# A minibinder on the loops of a ricin B lectin domain

The surface covered by this 89-residue minibinder belongs to a ricin B lectin domain-containing protein from Rhizoctonia solani. It consists mostly of loops rich in proline and glycine, with methionines and a few strand residues adding nonpolar area and polar groups along one side. All structures and outcomes here are computed, so each change in binding is a prediction rather than a measurement.

Target sequence: MSSGLPDGIYMIICRDDDGQEMAVHIETPSAVGEPVRLAPMGQFRPSPIRIDNHGGDSYQLTPADGPRMPGMPCLAAKREALPPMILLLPTGTGQGDMTEWALDQSGPETYTIHGTPQSGRGDLCWTARGDRIQLEGQMGKPTQQWRIVPLIRD

Starting binder: SITMKDVVKEYGEEKVEALKEEAKEMDEEYVRKFLLSRLRTLVKFNYDYDGLEKDVKFFLEAMTVYLAEKNGDKELMEALDKLLERKKQ

Here is the predicted structure of the unmutated complex.
Amino acid sequence: MSSGLPDGIYMIICRDDDGQEMAVHIETPSAVGEPVRLAPMGQFRPSPIRIDNHGGDSYQLTPADGPRMPGMPCLAAKREALPPMILLLPTGTGQGDMTEWALDQSGPETYTIHGTPQSGRGDLCWTARGDRIQLEGQMGKPTQQWRIVPLIRD
Amino acid sequence: SITMKDVVKEYGEEKVEALKEEAKEMDEEYVRKFLLSRLRTLVKFNYDYDGLEKDVKFFLEAMTVYLAEKNGDKELMEALDKLLERKKQ
Repeated sequence: MSSGLPDGIYMIICRDDDGQEMAVHIETPSAVGEPVRLAPMGQFRPSPIRIDNHGGDSYQLTPADGPRMPGMPCLAAKREALPPMILLLPTGTGQGDMTEWALDQSGPETYTIHGTPQSGRGDLCWTARGDRIQLEGQMGKPTQQWRIVPLIRD
Repeated sequence: SITMKDVVKEYGEEKVEALKEEAKEMDEEYVRKFLLSRLRTLVKFNYDYDGLEKDVKFFLEAMTVYLAEKNGDKELMEALDKLLERKKQ
């Protein structure tokens, strides 16, 4: 039915617990080490996120606010955090962070974003919680259904 | 603090010159903020510097030293020094 998500630049949107549409919003230049924020649609333009396939069903997500550079930030999580939260962490560390994600399509342009099998936390999904993203077990919640919409420009 | 001579000795003149040419087309303010943020995060989360990918180590070391020497940027150099963890000697 659908192909895998092509490499490109996207907006990432989810509904929060109150049904408010929220989009990934990253201040420029991105603040590494800080939680990734969600902002209400209409208040700010959704931040452009570069999504690259890293083999199989494994994807890396990075802010598209500048040229690619070694060590650029990615949307990631610390495995040991309780609860794990999506942060901006450096790429290229090789030191156990969750820096790649599996995308399972659940509808038109709609995905569950979860840990890869290689991370050992494929059970944890991106979950919108207020203005933050937490990793929680999959429970079929609207807060775990992410619209990944291409930014199509000439 | 390491110098551009140290970087050249470690990584080779050709690689460093290529980086300098690329740097001419970069937004220095953006790159400075990028470097500072990355260096501080690596310290904050206690990443093992020797475990970083080779191209990341080169970029962090070479670009930081280049910009710091070019612009007299002590704050940027101090961030690199802290990461490289030169015990007070």

The binder's helix 3 lies across target Pro29, Val32, Met69 and Pro90. The following loop runs along the target from Gly92 to Asp97, and helix 4 covers target Met69 to Gly71. Each step makes one or more swaps in the binder and is compared with the best design so far.

## The binder's loop and flanking helices

Step 1 combines Glu53Gly in the loop with Phe59Met in helix 4, and it ranks worse. Binder Glu53 rests on target Gly92 and shares a backbone hydrogen bond with it, while binder Phe59 covers target Met69 and Pro70. The variant has no reliable placement on the target. Glycine may loosen the loop and methionine lacks a flat ring, but their effects cannot be separated.

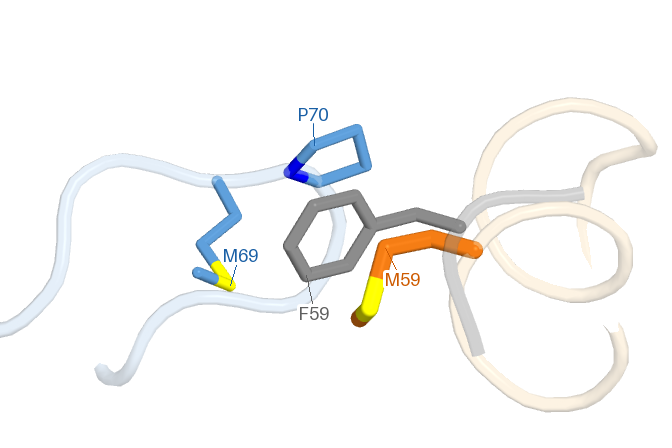
Phe59Met beside target Met69 and Pro70, with the old side chain gray, the new one orange and target residues blue, as in all the close-ups. In every panel, a dashed line is a polar contact in that particular model; a bond that most other predictions lack is treated as absent in the text.

Step 2, Ser37Ile with Phe59Lys, gives a predicted loss. In helix 3, Ser37 touches target Val32 and hydrogen-bonds to its backbone. Isoleucine removes the hydroxyl and adds bulk, while lysine brings charge to the nonpolar patch under binder Phe59. Either could explain why the complex is no longer modelled with confidence.

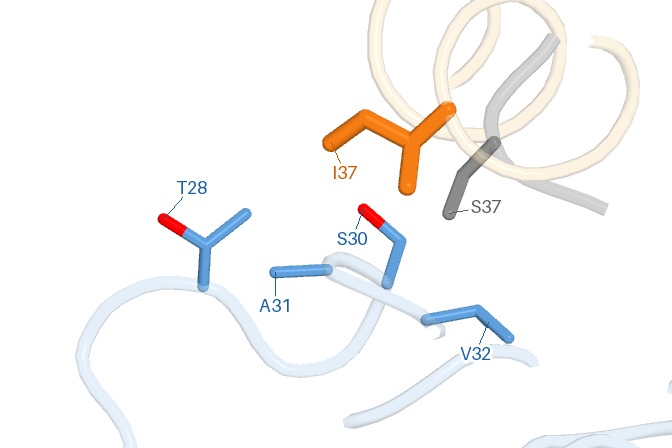
Ser37Ile with target Thr28, Ser30, Ala31 and Val32.

In step 3, Glu28Pro is predicted to be tolerated. Neither residue at this helix 3 position touches the target consistently, although binder Arg38 loses contact with target Met72. Like every swap that leaves the ranking level, it is not carried forward.

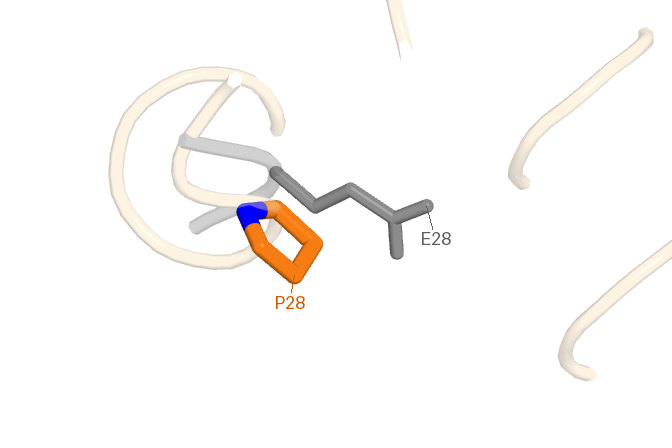
Glu28Pro, with no target residue near enough to draw.

Step 4 makes Glu53Ser alone, and the design ranks lower. Its position on the target becomes uncertain. Serine gives up most of the side chain that lies against target Gly92, but it could in principle make the same backbone bond, so the contacts do not fully explain the loss.

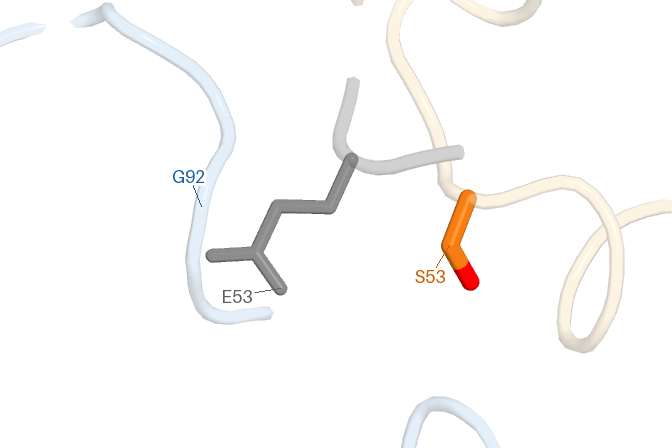
Glu53Ser beside target Gly92.

For Tyr47Pro with Phe59Lys, in step 5, the predicted effect is negative. Loop residue Tyr47 lies against target Pro90, Thr93, Gln95 and Asp97 and hydrogen-bonds to Asp97. Proline lacks both its reach and its hydroxyl, and lysine again replaces the ring over target Met69 and Pro70. No dependable binding arrangement emerges, and neither swap can be singled out.

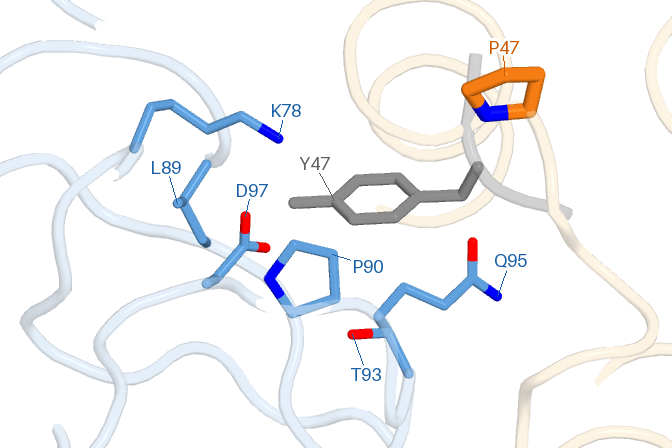
Tyr47Pro, with the variant laid onto the earlier design's pose, among target Lys78, Leu89, Pro90, Thr93, Gln95 and Asp97.

Step 6, Leu19Phe in helix 2, leaves the ranking essentially unchanged. Neither side chain has a lasting contact with the target. Binder Arg38 again parts from target Met72, suggesting that this contact matters little.

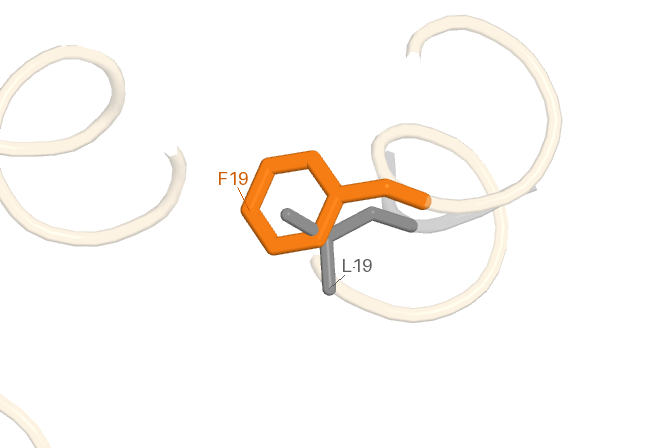
Leu19Phe, with no target residue within drawing range.

## The middle of the loop and the face of helix 3

Step 7 pairs Gly51Lys with Leu52Ala and ranks better. Binder Gly51 only grazes target Thr93 and Gln95, whereas the lysine rests on target Gly94. Ala52 keeps the leucine's contact with target Thr93 and adds a backbone-to-backbone hydrogen bond to it. Elsewhere, binder Ser37 loses its bond to target Val32. A smaller side chain and a less flexible neighbor may let the loop settle against the target, although the credit belongs to the pair. Both swaps are carried forward.

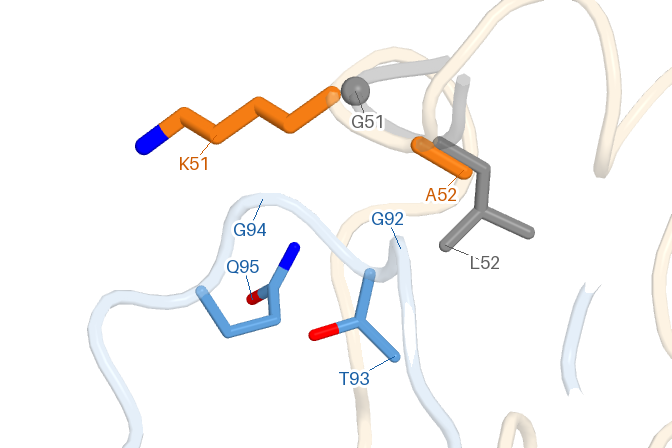
Leu52Ala and Gly51Lys along target Gly92, Thr93, Gly94 and Gln95.

Step 8, Arg38Leu in helix 3, brings a large predicted gain. The arginine at this stage touches target Val32, Pro73 and Pro90 and hydrogen-bonds to the backbone of target Gly71. Leucine keeps only the Pro90 contact, and its neighbors rearrange. Binder Val31 replaces Tyr30 against target Met69, binder Lys33 meets target Pro29, and binder Phe34 gains target Val32 while leaving Gly71 and Met72.

A plausible reading is that burying arginine's charge among nonpolar residues costs more than its hydrogen bond repays, while a compact leucine lets the helix seat more comfortably. The swap joins the best design so far.

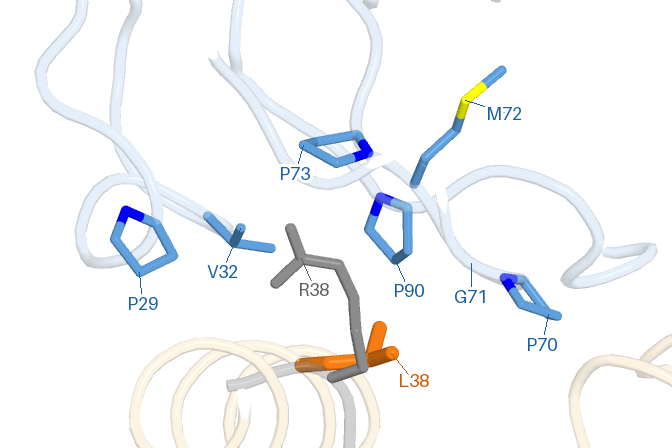
Arg38Leu amid target Pro29, Val32, Pro70, Gly71, Met72, Pro73 and Pro90.

Step 9 repeats Glu53Ser in this new background, where it ranks about level. Serine keeps the backbone bond to target Gly92 but no longer packs against it. Binder Asp55 gains contact with target Pro70 as binder Val56 leaves target Gly71. The contrast with step 4 suggests that the revised interface depends less on the glutamate side chain.

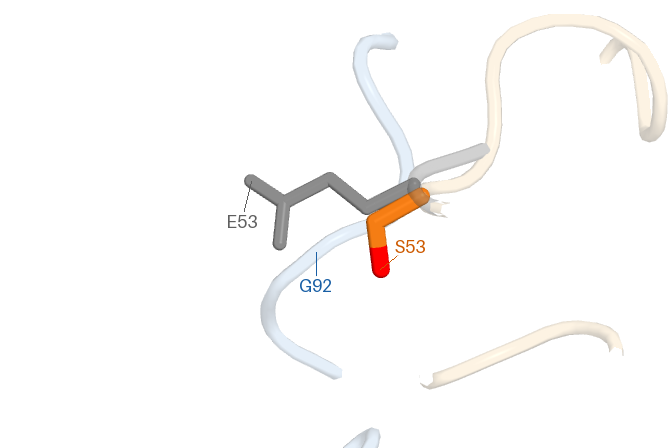
Glu53Ser next to target Gly92.

## The periphery and the loop's end

Step 10 returns to Glu28Pro, and the predicted effect is again neutral. The position still has no regular partner on the target. Proline often disrupts helices, but is probably accommodated here because it sits near the start of helix 3.

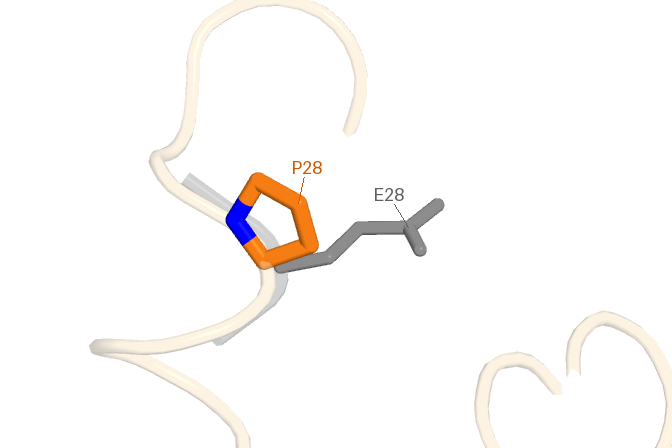
Glu28Pro, too far from the target for any of its residues to appear.

With Val8Ile, step 11 ranks neither higher nor lower. This helix 1 position stays clear of the target with either side chain. A hydrogen bond between binder Tyr47 and target Lys78, present in the best design so far, disappears without an evident penalty.

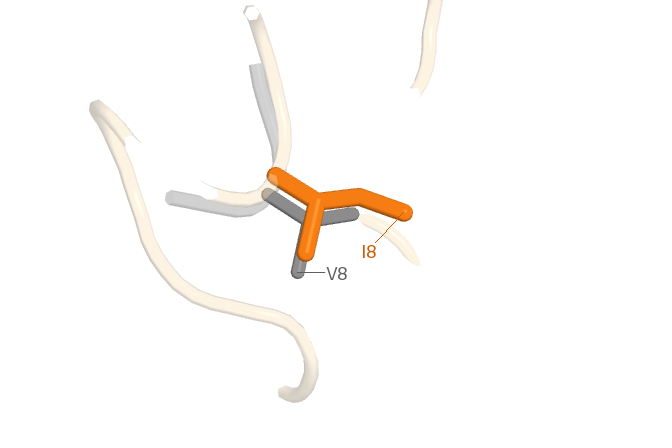
Val8Ile, with no target residue close enough to show.

Step 12 joins Glu53Ser to Glu69Lys, a combination predicted to be tolerated. Serine again retains the backbone bond to target Gly92, and the charge reversal in helix 4 makes no persistent target contact. Binder Asp55 and Val56 change partners as in step 9, and binder Phe34 picks up target Gly71.

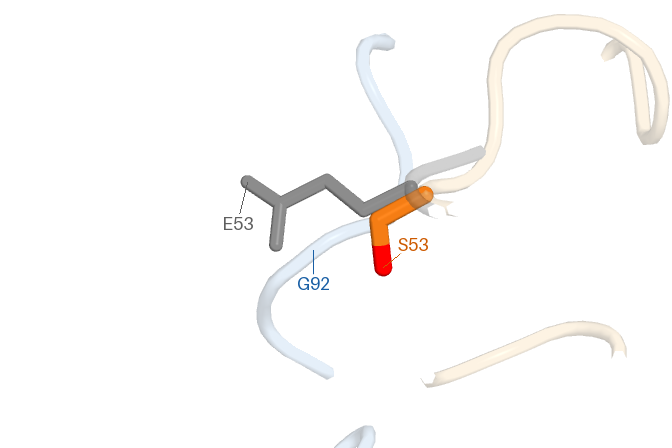
Glu53Ser alongside target Gly92.

## The aromatic contacts and their surroundings

Step 13, Phe34Glu with Glu53Leu, ranks far worse. In helix 3, Phe34 sits among target Pro29, Val32, Pro67, Met69 and Pro73, while loop residue Glu53 bonds to target Gly92. The variant cannot be placed with confidence. A carboxylate in that nonpolar hollow is the likelier cause, given that position 53 accepts serine in this background, but leucine there is not tested alone.

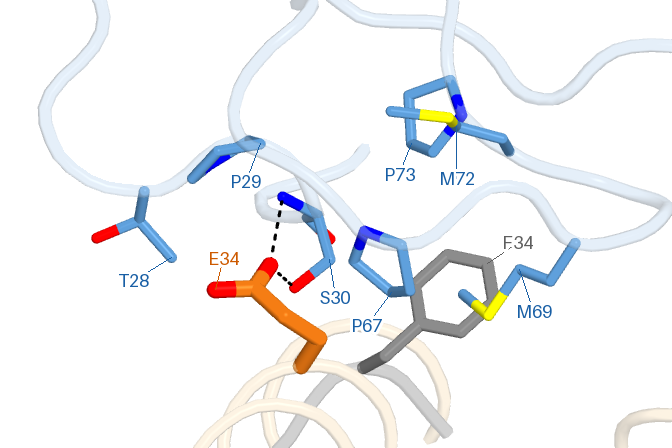
Phe34Glu surrounded by target Thr28, Pro29, Ser30, Pro67, Met69, Met72 and Pro73.

Asp48Glu, in step 14, makes no appreciable difference to the ranking. Both residues hydrogen-bond to target Gln95 through the binder's loop backbone, so a slightly longer acidic side chain presumably has little to alter.

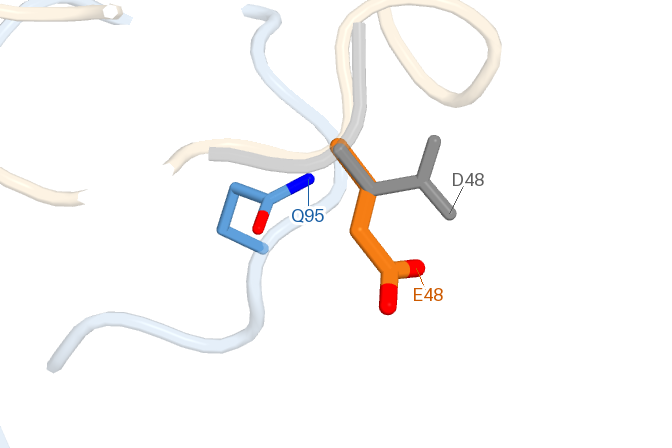
Asp48Glu beside target Gln95.

In step 15, Phe34Leu is predicted to be tolerated. Leucine retains target Pro29, Met69 and Pro73 but does not reach Val32 or Pro67. Binder Tyr30 loses its bond to the backbone of target Asp65 and touches Gly66, and binder Asp55 meets target Pro70. Binder Val31 and Phe45 lose target Met69 and Leu87, respectively. Read with step 13, this suggests that position 34 needs nonpolar bulk more than an aromatic ring.

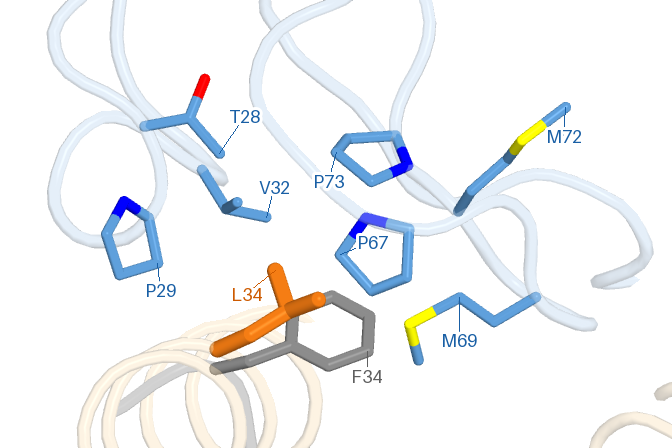
Phe34Leu among target Thr28, Pro29, Val32, Pro67, Met69, Met72 and Pro73.

Step 16, Ala52Asn, ranks much the same. Asparagine still lies against target Thr93, but the loop's backbone bond to that residue is gone. The bond therefore seems dispensable here, which cautions against using it alone to explain step 7.

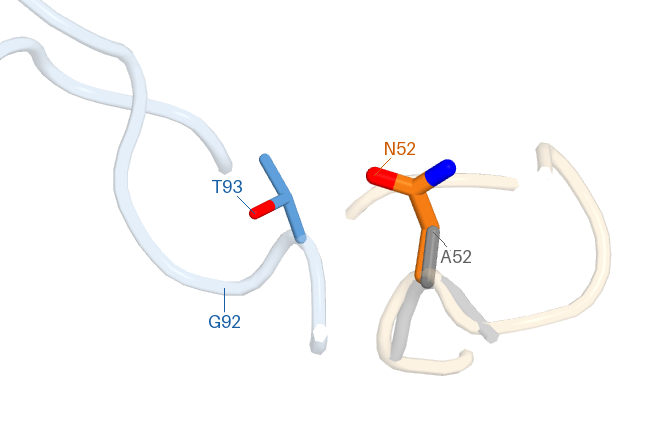
Ala52Asn near target Gly92 and Thr93.

Step 17 introduces Met26Tyr and Asn71Tyr, with no clear predicted gain or loss. In the loop before helix 3, Tyr26 reaches target Met69, which the methionine does not steadily touch. Position 71 in helix 4 stays away from the target. Extra contact at this rim apparently adds little.

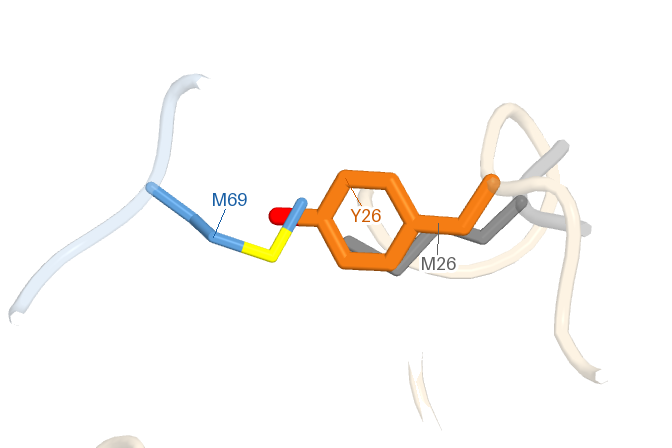
Met26Tyr beside target Met69.

Step 18, Tyr47Leu, is predicted to be severely damaging. The loop tyrosine hydrogen-bonds to target Lys78 and Asp97 and lies on Thr93 and Gln95, whereas leucine touches only target Pro90. Binder Lys44 also loses its bond to the backbone of target Gly33, and binder Lys51 leaves target Gly94. Binder Tyr30 gains target Met69 and binder Phe34 trades target Pro67 for Met72, without making up the loss. This polar site appears to need the ring's reach and the hydroxyl at its tip. Since step 11 tolerates losing the Lys78 bond, Asp97 may be the more important partner.

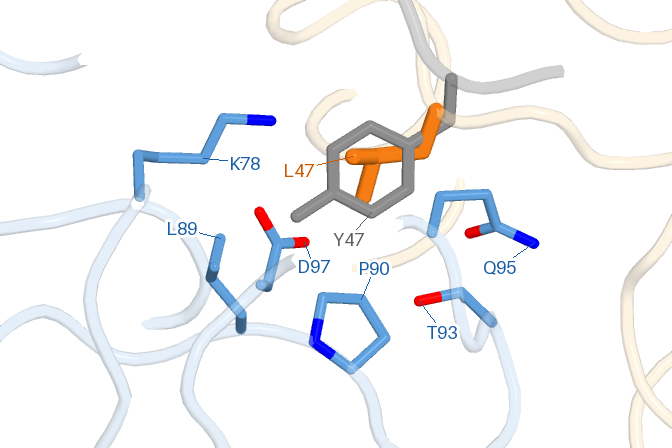
Tyr47Leu with target Lys78, Leu89, Pro90, Thr93, Gln95 and Asp97.

## The interface as a whole

The best design overall comes from step 8 and carries Arg38Leu, Gly51Lys and Leu52Ala. It ranks far better than the starting binder, and its interface is predicted with confidence.

Final binder: SITMKDVVKEYGEEKVEALKEEAKEMDEEYVRKFLLSLLRTLVKFNYDYDKAEKDVKFFLEAMTVYLAEKNGDKELMEALDKLLERKKQ

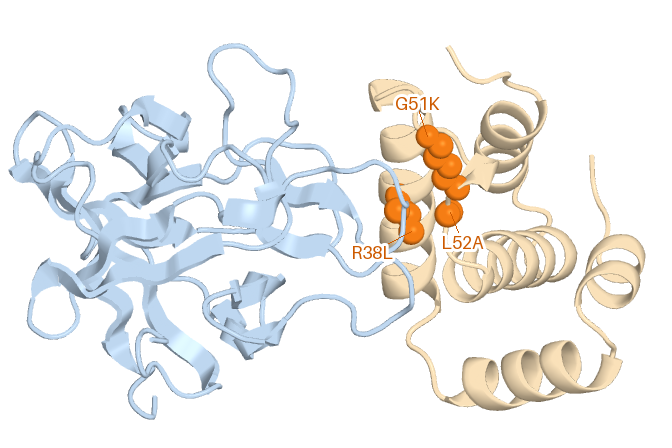
The whole final complex, with the target pale blue, the binder pale orange and side chains that differ from the start as orange spheres.

The predictions favor a nonpolar face on the binder's helix 3, with leucine at 38 against target Pro90 and phenylalanine or leucine at 34 against target Pro29, Met69 and Pro73. Binder Tyr30, Thr41, Phe45 and Val56 extend the interface but are untested. Binder Phe59 seems worth keeping over target Met69 and Pro70, although its replacements rank lower only in company with other swaps.

In the loop, the predictions strongly favor Tyr47, which reaches target Asp97 and Lys78. They also favor Lys51 and Ala52 together along target Thr93 and Gly94. Binder positions 48 and 53 bond through their backbones and allow some variation, though serine at 53 is tolerated only in the improved background.

The choices to avoid, on these predictions, are arginine at 38, probably an acidic residue at 34, and a short nonpolar replacement for Tyr47. The swaps tried away from the interface offer no predicted advantage.